# Mutational analysis of a minibinder against a bacterial YCII-related domain-containing protein

The starting design was a 68-residue minibinder with two helices set against a bacterial YCII-related domain-containing protein. All structures and outcomes were computed rather than measured, so each effect on binding is a prediction.

Target: MAKFLLVFKGGDPTPETKVTHMEEWKTWIQGLTNEGKYESGMPFAEEQKKVQGPENHVSSIIDGAGGYMVVNLDSFNEALDIARSAPHQHNGGYTEVYSLMEADSKPQQAFQQPSSQ

Starting design: MSELTIEEQIEEVKRYYRKVEEMLREAEASPDDTPARIFMIVMYKNALRVLERLLRELEELKRREEAQ

Folding the sequences together gives this model.
């Protein structure tokens, strides 16, 4: 089992659909939790900026995020499937999916040695 | 046409606000201390702030229409 980061972008509801959208999120997160797949997540606040370069240039993020989620799944393909089902996908939103490295996750190695290549 | 009147929008926003308040209250009262509960509580609190702002804007627009 591995960890994945989902970053939810776009797909904001209209005022008319806001409650239904939140109910979809609740149902979806509860489903992941019941399957033991949900680890953590949080909606983002509005303050999002990009800091770039040695001069600390601060600029707006063009494609800001609405929130994130960490899930425990068996594969990256499963993470893509989970992302396809996220509620904001229905409103023109999209999801960035990242595999997470763990500090002590070396399940297939019997020993540690530097690469000789 | 698919538009709602300002008064209909105000009543709809008030209905949504009360629904979200109920959802927040239920989540906060839950004895289950799960990470998913925390996510939903924060989402509900943010939604209430947004709906409050929207309601104030709609009520101001209604008053401006009535003054004309």
């Amino acid at each position: 089992m591995a960890k994945f980061l989902l970053v939810f972008k776009g797909g904001d509801p209209t005022p008319e659909t806001k409650v239904t959208h939140m109910e979809e999120w609740k149902t979806w997160i509860q489903g992941l939790t019941n399957e033991g797949k949900y680890e953590s997540g949080m909606p983002f606040a509005e303050e999002q900026k990009k800091v770039q370069g040695p001069e600390n240039h601060v600029s707006s993020i063009i494609d800001g995020a609405g929130g994130y989620m960490v899930v425990n799944l068996d594969s990256f393909n499963e993470a893509l499937d989970i992302a396809r089902s996220a509620p904001h996908q229905h409103n023109g939103g999209y999801t960035e999916v990242y595999s997470l490295m763990e500090a002590d996750s070396k399940p297939q190695q019997a020993f540690q040695q530097p690469s000789s290549q | 046409m698919s538009e709602l009147t300002i008064e209909e929008q105000i009543e709809e926003v008030k209905r949504y606000y009360r629904k979200v308040e109920e959802m927040l209250r239920e989540a906060e009262a839950s004895p289950d201390d799960t990470p998913a509960r925390i996510f939903m509580i924060v989402m509900y609190k943010n939604a209430l702030r947004v709906l409050e702002r929207l309601l104030r804007e709609l009520e101001e627009l209604k008053r401006r229409e009535e003054a004309q």

Binder helix 1 lay along the target helix spanning P15 to E23. Helix 2 made largely nonpolar contacts with the target's helical residues, including M22, W25 and I29, and its strand residues G41, M42 and P43. Below, target residues are labelled as such, and all others belong to the binder. Each mutant was compared with its parent, the best design at that point.

## 1. A36G/A47T

A36G/A47T left predicted binding essentially unchanged. G36 only grazed target Y38, where alanine had packed, while T47 kept the contact with target M22 and added target K18. The changes were either minor or offsetting, and the parent was retained.

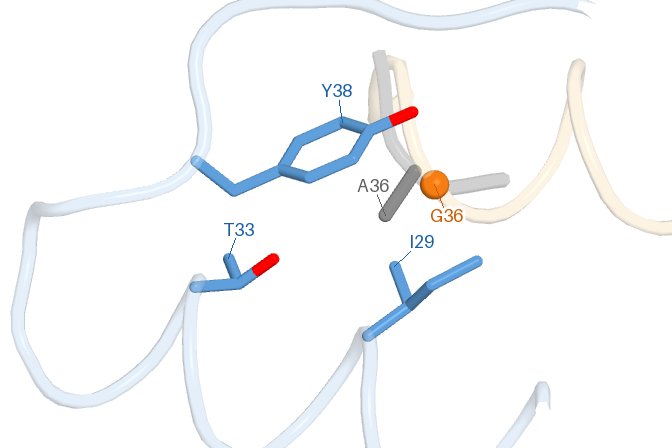
A36G near target I29, T33 and Y38, with the old side chain gray, the new one orange and target residues blue. Only one of the repeated predictions is pictured each time, with dashes for its possible hydrogen bonds; the text follows the consensus of the predictions, so the two can differ.

## 2. L4A/P35K

By the score, L4A/P35K was comparable to the parent and was not adopted. Loop position 4 made no consistent target contact with either side chain. K35 lay against target S40 instead of target Y38, suggesting that proline was dispensable.

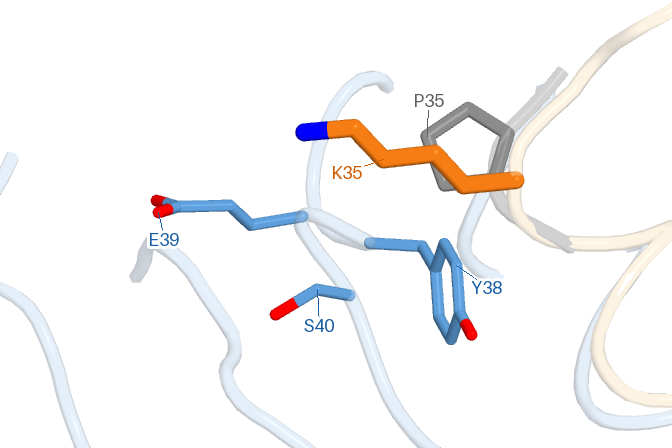
P35K with target Y38, E39 and S40.

## 3. I38A/V42A

I38A/V42A was predicted to strengthen binding greatly. Position 38 brushed target M42 both before and after. V42 had packed against target M42 and P43, whereas A42 met only the proline, and F39 gained a contact with target W25. Smaller side chains may have let helix 2 settle better against the strand, although the mutations were not tested separately. This mutant became the parent.

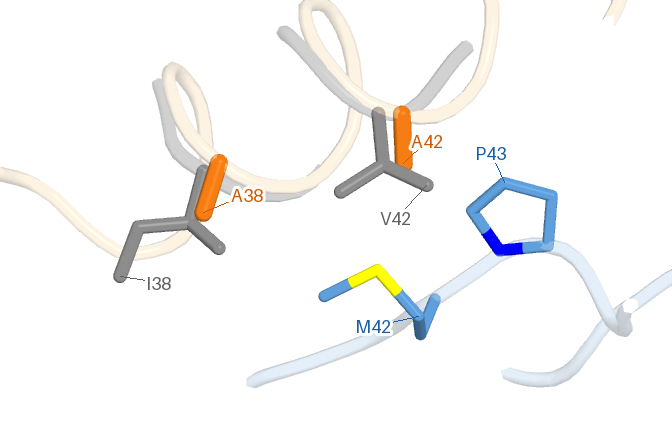
V42A and I38A beside target M42 and P43.

## 4. E21Q/V50Q

With E21Q/V50Q, the modelled interaction got stronger. Neither residue at position 21 engaged the target consistently. V50 had only skimmed target K18 in the parent, but Q50 hydrogen-bonded to it. An amide suits a lysine neighbor and plausibly explains the gain, though removing the charge at 21 may also have contributed. Both mutations were carried forward.

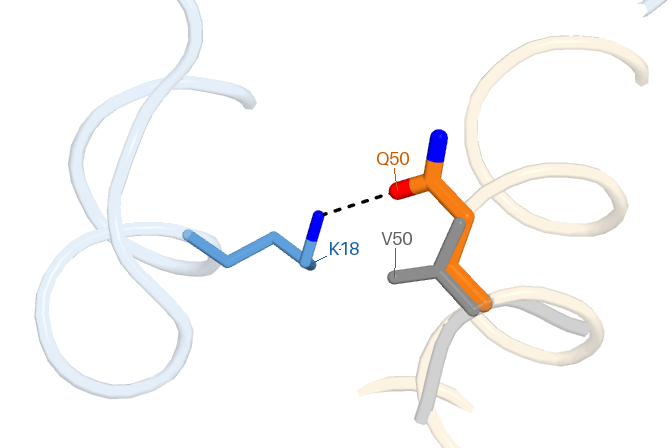
V50Q beside target K18.

## 5. A42I/Y44V

A42I/Y44V was predicted to impair binding severely and was discarded. In the parent, A42 rested on target P43 and Y44 on target M22. The mutant could not be placed reliably, so its contacts are unknown. Isoleucine may have crowded the strand, and valine may have been too short to replace the ring.

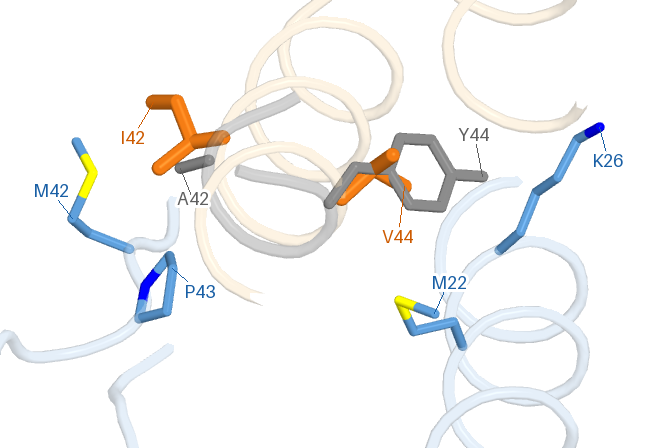
A42I and Y44V with target M22, K26, M42 and P43.

## 6. Y16D/P35A

Y16D/P35A was far inferior by the score, and the parent stood. D16 met target V19 instead of covering target P15 and E16. A35 only brushed target Y38 to S40, and A47 lost its contact with target K18. Exchanging a broad ring for a short acid near a target glutamate was the likelier cost.

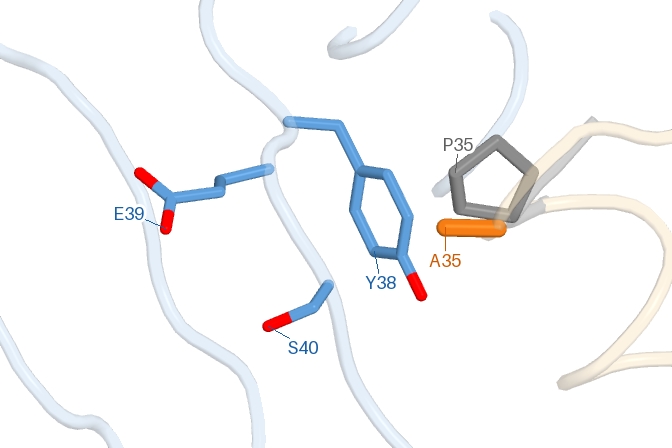
P35A with target Y38, E39 and S40.

## 7. L51M/R53K

The modelled interaction weakened with L51M/R53K, which was set aside. M51 packed against target K18 as leucine had, but K53 lost arginine's salt bridge to target E46. Y16 gained a hydrogen bond to the target E16 backbone, while E12 approached that residue's like charge. Positive charge alone seemed insufficient at 53, perhaps because arginine pairs more readily with a carboxylate.

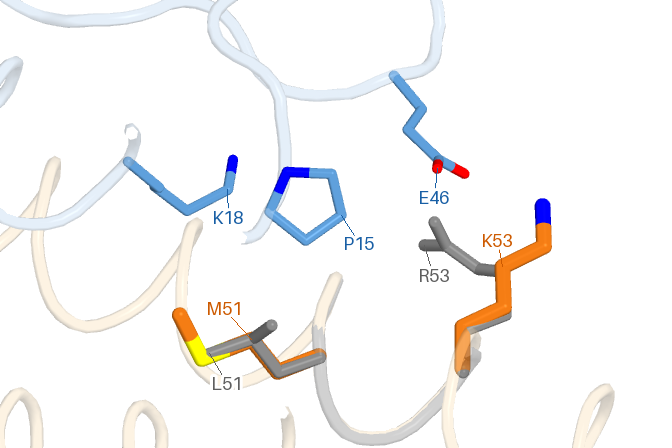
L51M and R53K with target P15, K18 and E46.

## 8. Y16I/F39K

Y16I/F39K was predicted to weaken binding drastically and was dropped. No dependable binding geometry emerged. The parent's Y16 had covered target P15 and E16, and its F39 had nestled among target W25, I29, G41, M42 and P43. A charge in that nonpolar site was probably costly, although both rings were removed together.

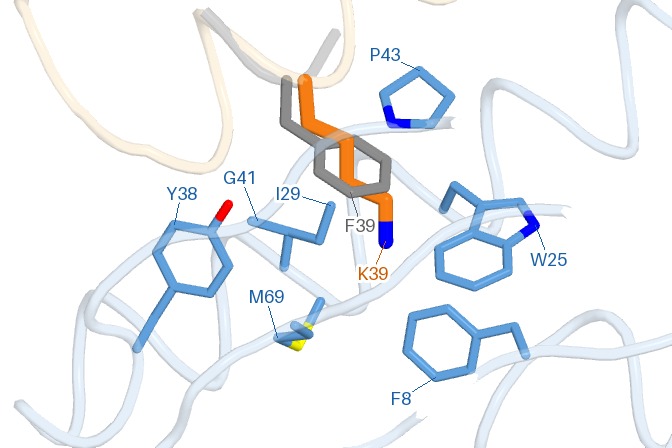
F39K, laid onto the parent's pose, among target F8, W25, I29, Y38, G41, P43 and M69.

## 9. V20G/R53S

V20G/R53S was inferior to the parent by the score and was not kept. G20 retained little of valine's packing against target M22, and S53 no longer engaged target E46. M23 shifted from target V19 to target M22, and P35 left target Y38. Lost packing, the missing salt bridge and glycine's poor helix propensity could all have contributed.

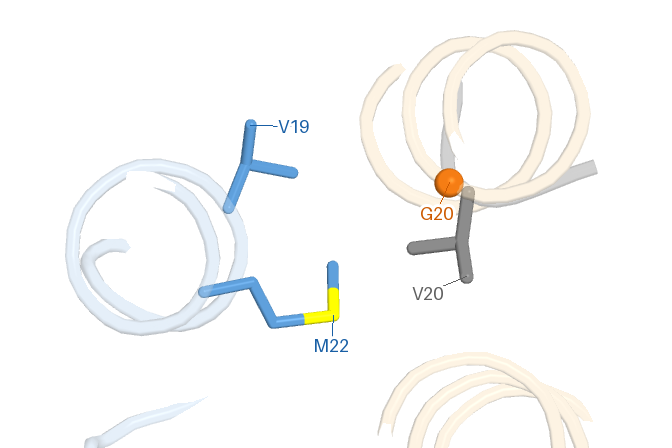
V20G beside target V19 and M22.

## 10. A38M/M40Q

Predicted binding was impaired by A38M/M40Q, so the parent remained. M38 touched target M42 only lightly, like alanine. Q40 kept the contact with target K26 but lost target W25, suggesting that a polar amide suited the tryptophan less well than methionine. Added bulk at 38 may also have mattered.

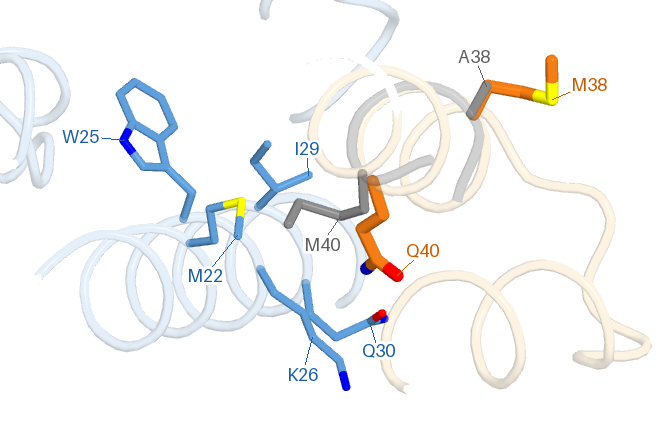
M40Q and A38M with target M22, W25, K26, I29 and Q30.

## 11. M40L/M43D

M40L/M43D made the modelled interaction much weaker and was rejected. L40 retained target K26 but not target W25. M43 had packed against target M22 and W25, whereas D43 merely grazed target M22 and P43. F39 also lost the tryptophan, and A47 lost target K18. A carboxylate was probably poorly accommodated on this hydrophobic patch.

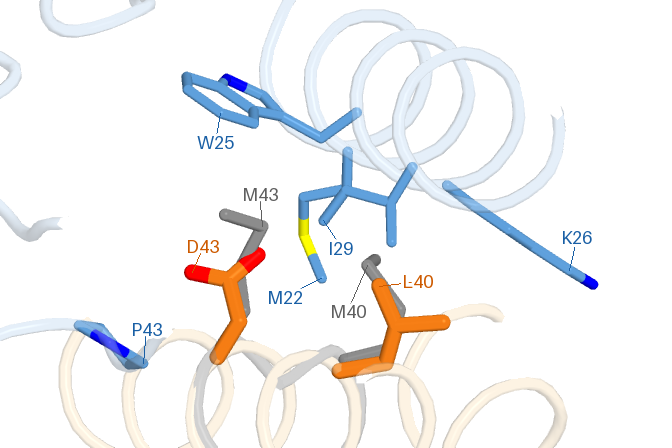
M40L and M43D with target M22, W25, K26, I29 and P43.

## 12. Y16A/A36G

Y16A/A36G was predicted to weaken binding and was not adopted. A16 made only glancing contact with target P15 and V19. G36 loosened from target Y38, and P35 moved from that residue to target T33. Because A36G had been tolerated in mutant 1, albeit in another background, loss of the tyrosine ring was the more probable cause.

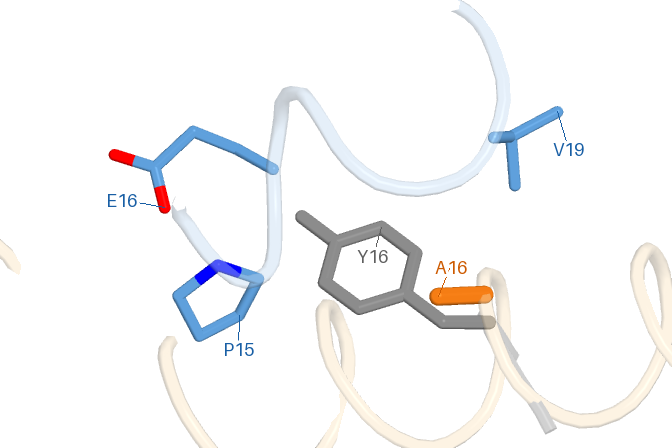
Y16A with target P15, E16 and V19.

## 13. F39L/L54K

By the score, F39L/L54K was markedly inferior, leaving the parent in place. L39 kept target I29, G41 and M42 and added target Y38, but lost target W25 and P43. M40 also left the tryptophan, while M43 reached the proline. K54 gave up leucine's packing on target P15. Leucine may have underfilled the phenylalanine site, though the loss at 54 could share responsibility.

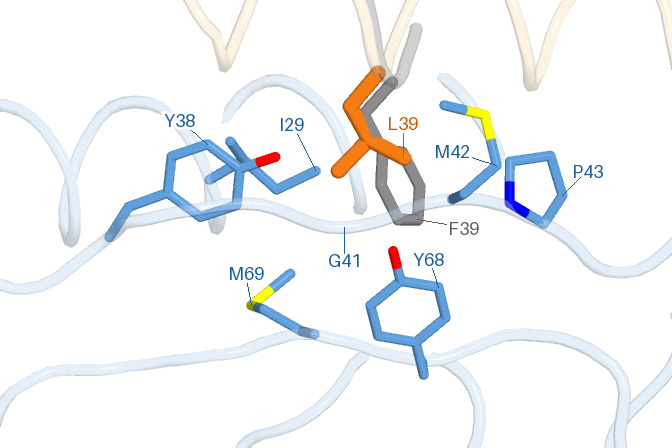
F39L among target I29, Y38, G41, M42, P43, Y68 and M69.

## 14. M23R/A47V

M23R/A47V was predicted to impair binding substantially and was discarded. R23 traded packing on target V19 for a salt bridge with target E23, and Y16 picked up the valine. V47 lost target M22 and scarcely met target K18, while M40 lost target W25. The new ion pair apparently did not compensate. Branching alone could not explain the result, since threonine had been tolerated at 47.

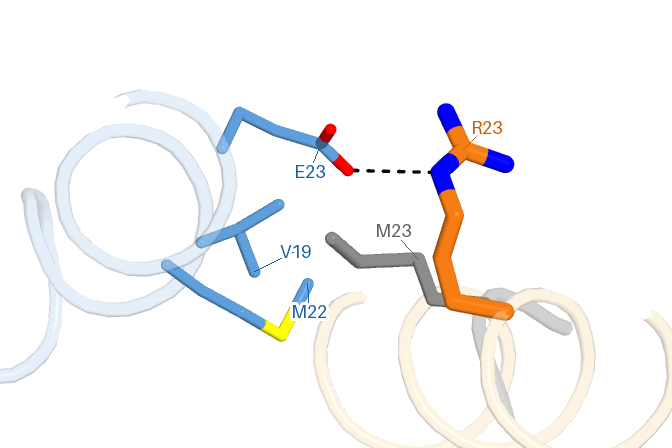
M23R with target V19, M22 and E23.

## 15. P35V/L51F

The modelled interaction was about as strong with P35V/L51F as with the parent, which was retained. V35 preserved packing on target Y38. F51 kept target K18 and added target P15, while A47 lost the lysine. Both sites appeared to accept other hydrophobic residues without net benefit.

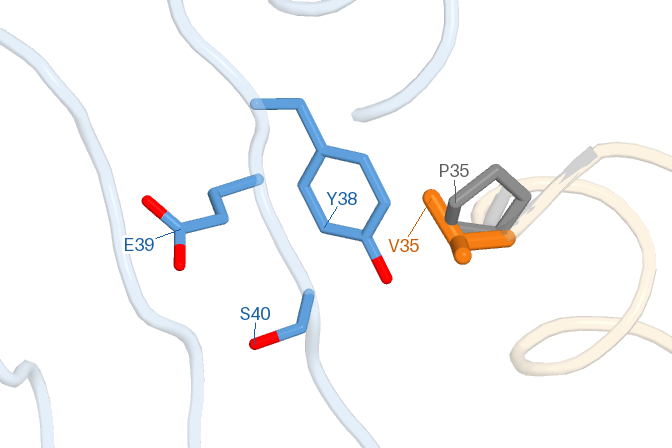
P35V with target Y38, E39 and S40.

## 16. L51A/R53Q

Predicted binding weakened sharply with L51A/R53Q, and it was dropped. A51 lost the packing against target K18, as did A47, and Q53 lost the salt bridge to target E46. Y16 slid from target P15 and E16 onto target K18, V19 and M22. Removing both contacts probably loosened this end of the interface.

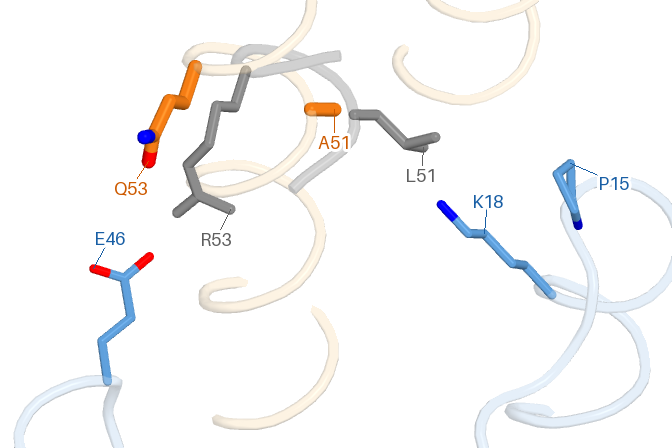
L51A and R53Q with target P15, K18 and E46.

## 17. P35F/A36M

P35F/A36M proved far inferior by the score and was set aside. Both original residues had packed on target Y38. F35 only skimmed target Y38 and E39, M36 lay against target K26, I29 and Q30, and M40 lost target W25. The added bulk may have displaced the start of helix 2.

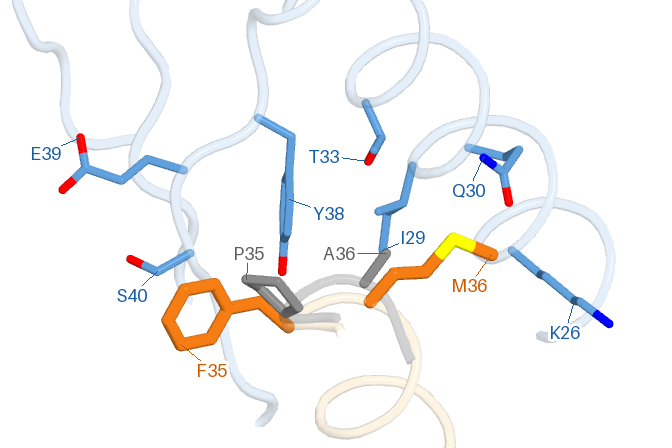
A36M and P35F with target K26, I29, Q30, T33, Y38, E39 and S40.

## 18. Y16T/M43I

Y16T/M43I was predicted to impair binding and was not kept. T16 replaced the ring's packing with light contacts to target P15 and V19. I43 held target M22 but exchanged target W25 for P43, and M23 gained target M22. Both shorter, branched residues probably covered their original partners less well.

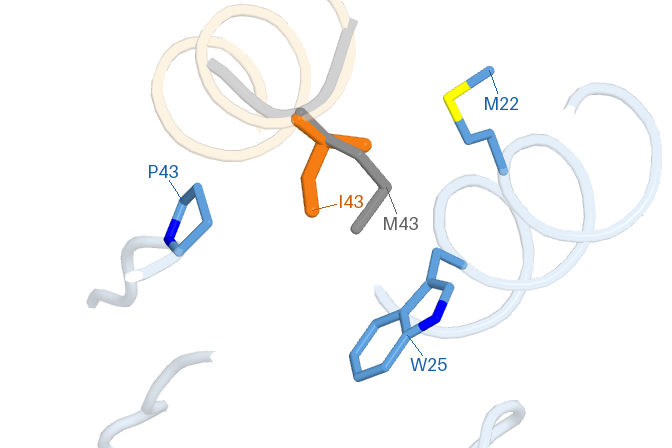
M43I with target M22, W25 and P43.

## Final design and what the predictions favor

The best design was mutant 4, carrying E21Q/I38A/V42A/V50Q. Its interface was modelled with confidence, and it was predicted to bind far more strongly than the starting design.

Final design: MSELTIEEQIEEVKRYYRKVQEMLREAEASPDDTPARAFMIAMYKNALRQLERLLRELEELKRREEAQ

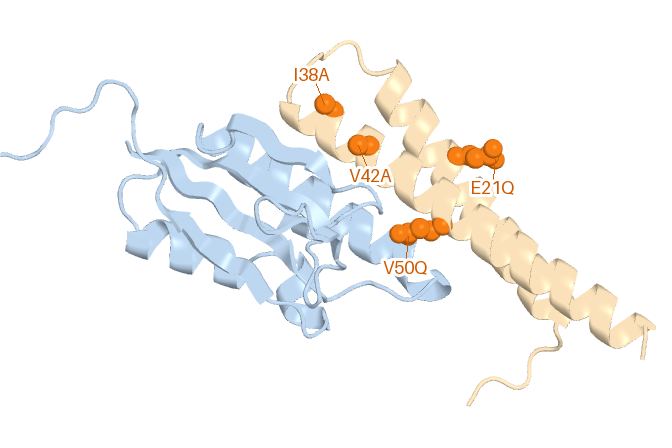
The final complex, with the target pale blue, the binder pale orange and side chains that differ from the start as orange spheres.

The predictions favored a hydrophobic center, with phenylalanine at 39 and methionines at 40 and 43 all reaching target W25, and small residues at 38 and 42 facing the target strand. V20, Y44 and A47 completed the packing around target M22. Toward one end, they favored an aromatic ring at 16 and leucine at 54 against target P15, a hydrogen-bonding amide at 50 and a sizeable hydrophobe at 51 beside target K18, and arginine at 53 opposite target E46.

The changes to avoid were charges in the nonpolar center, added bulk at 36 or 42, shortened side chains at 16 or 51, and trading packing at 23 for a salt bridge. Because every mutant carried two mutations, these preferences for individual positions remain inferences.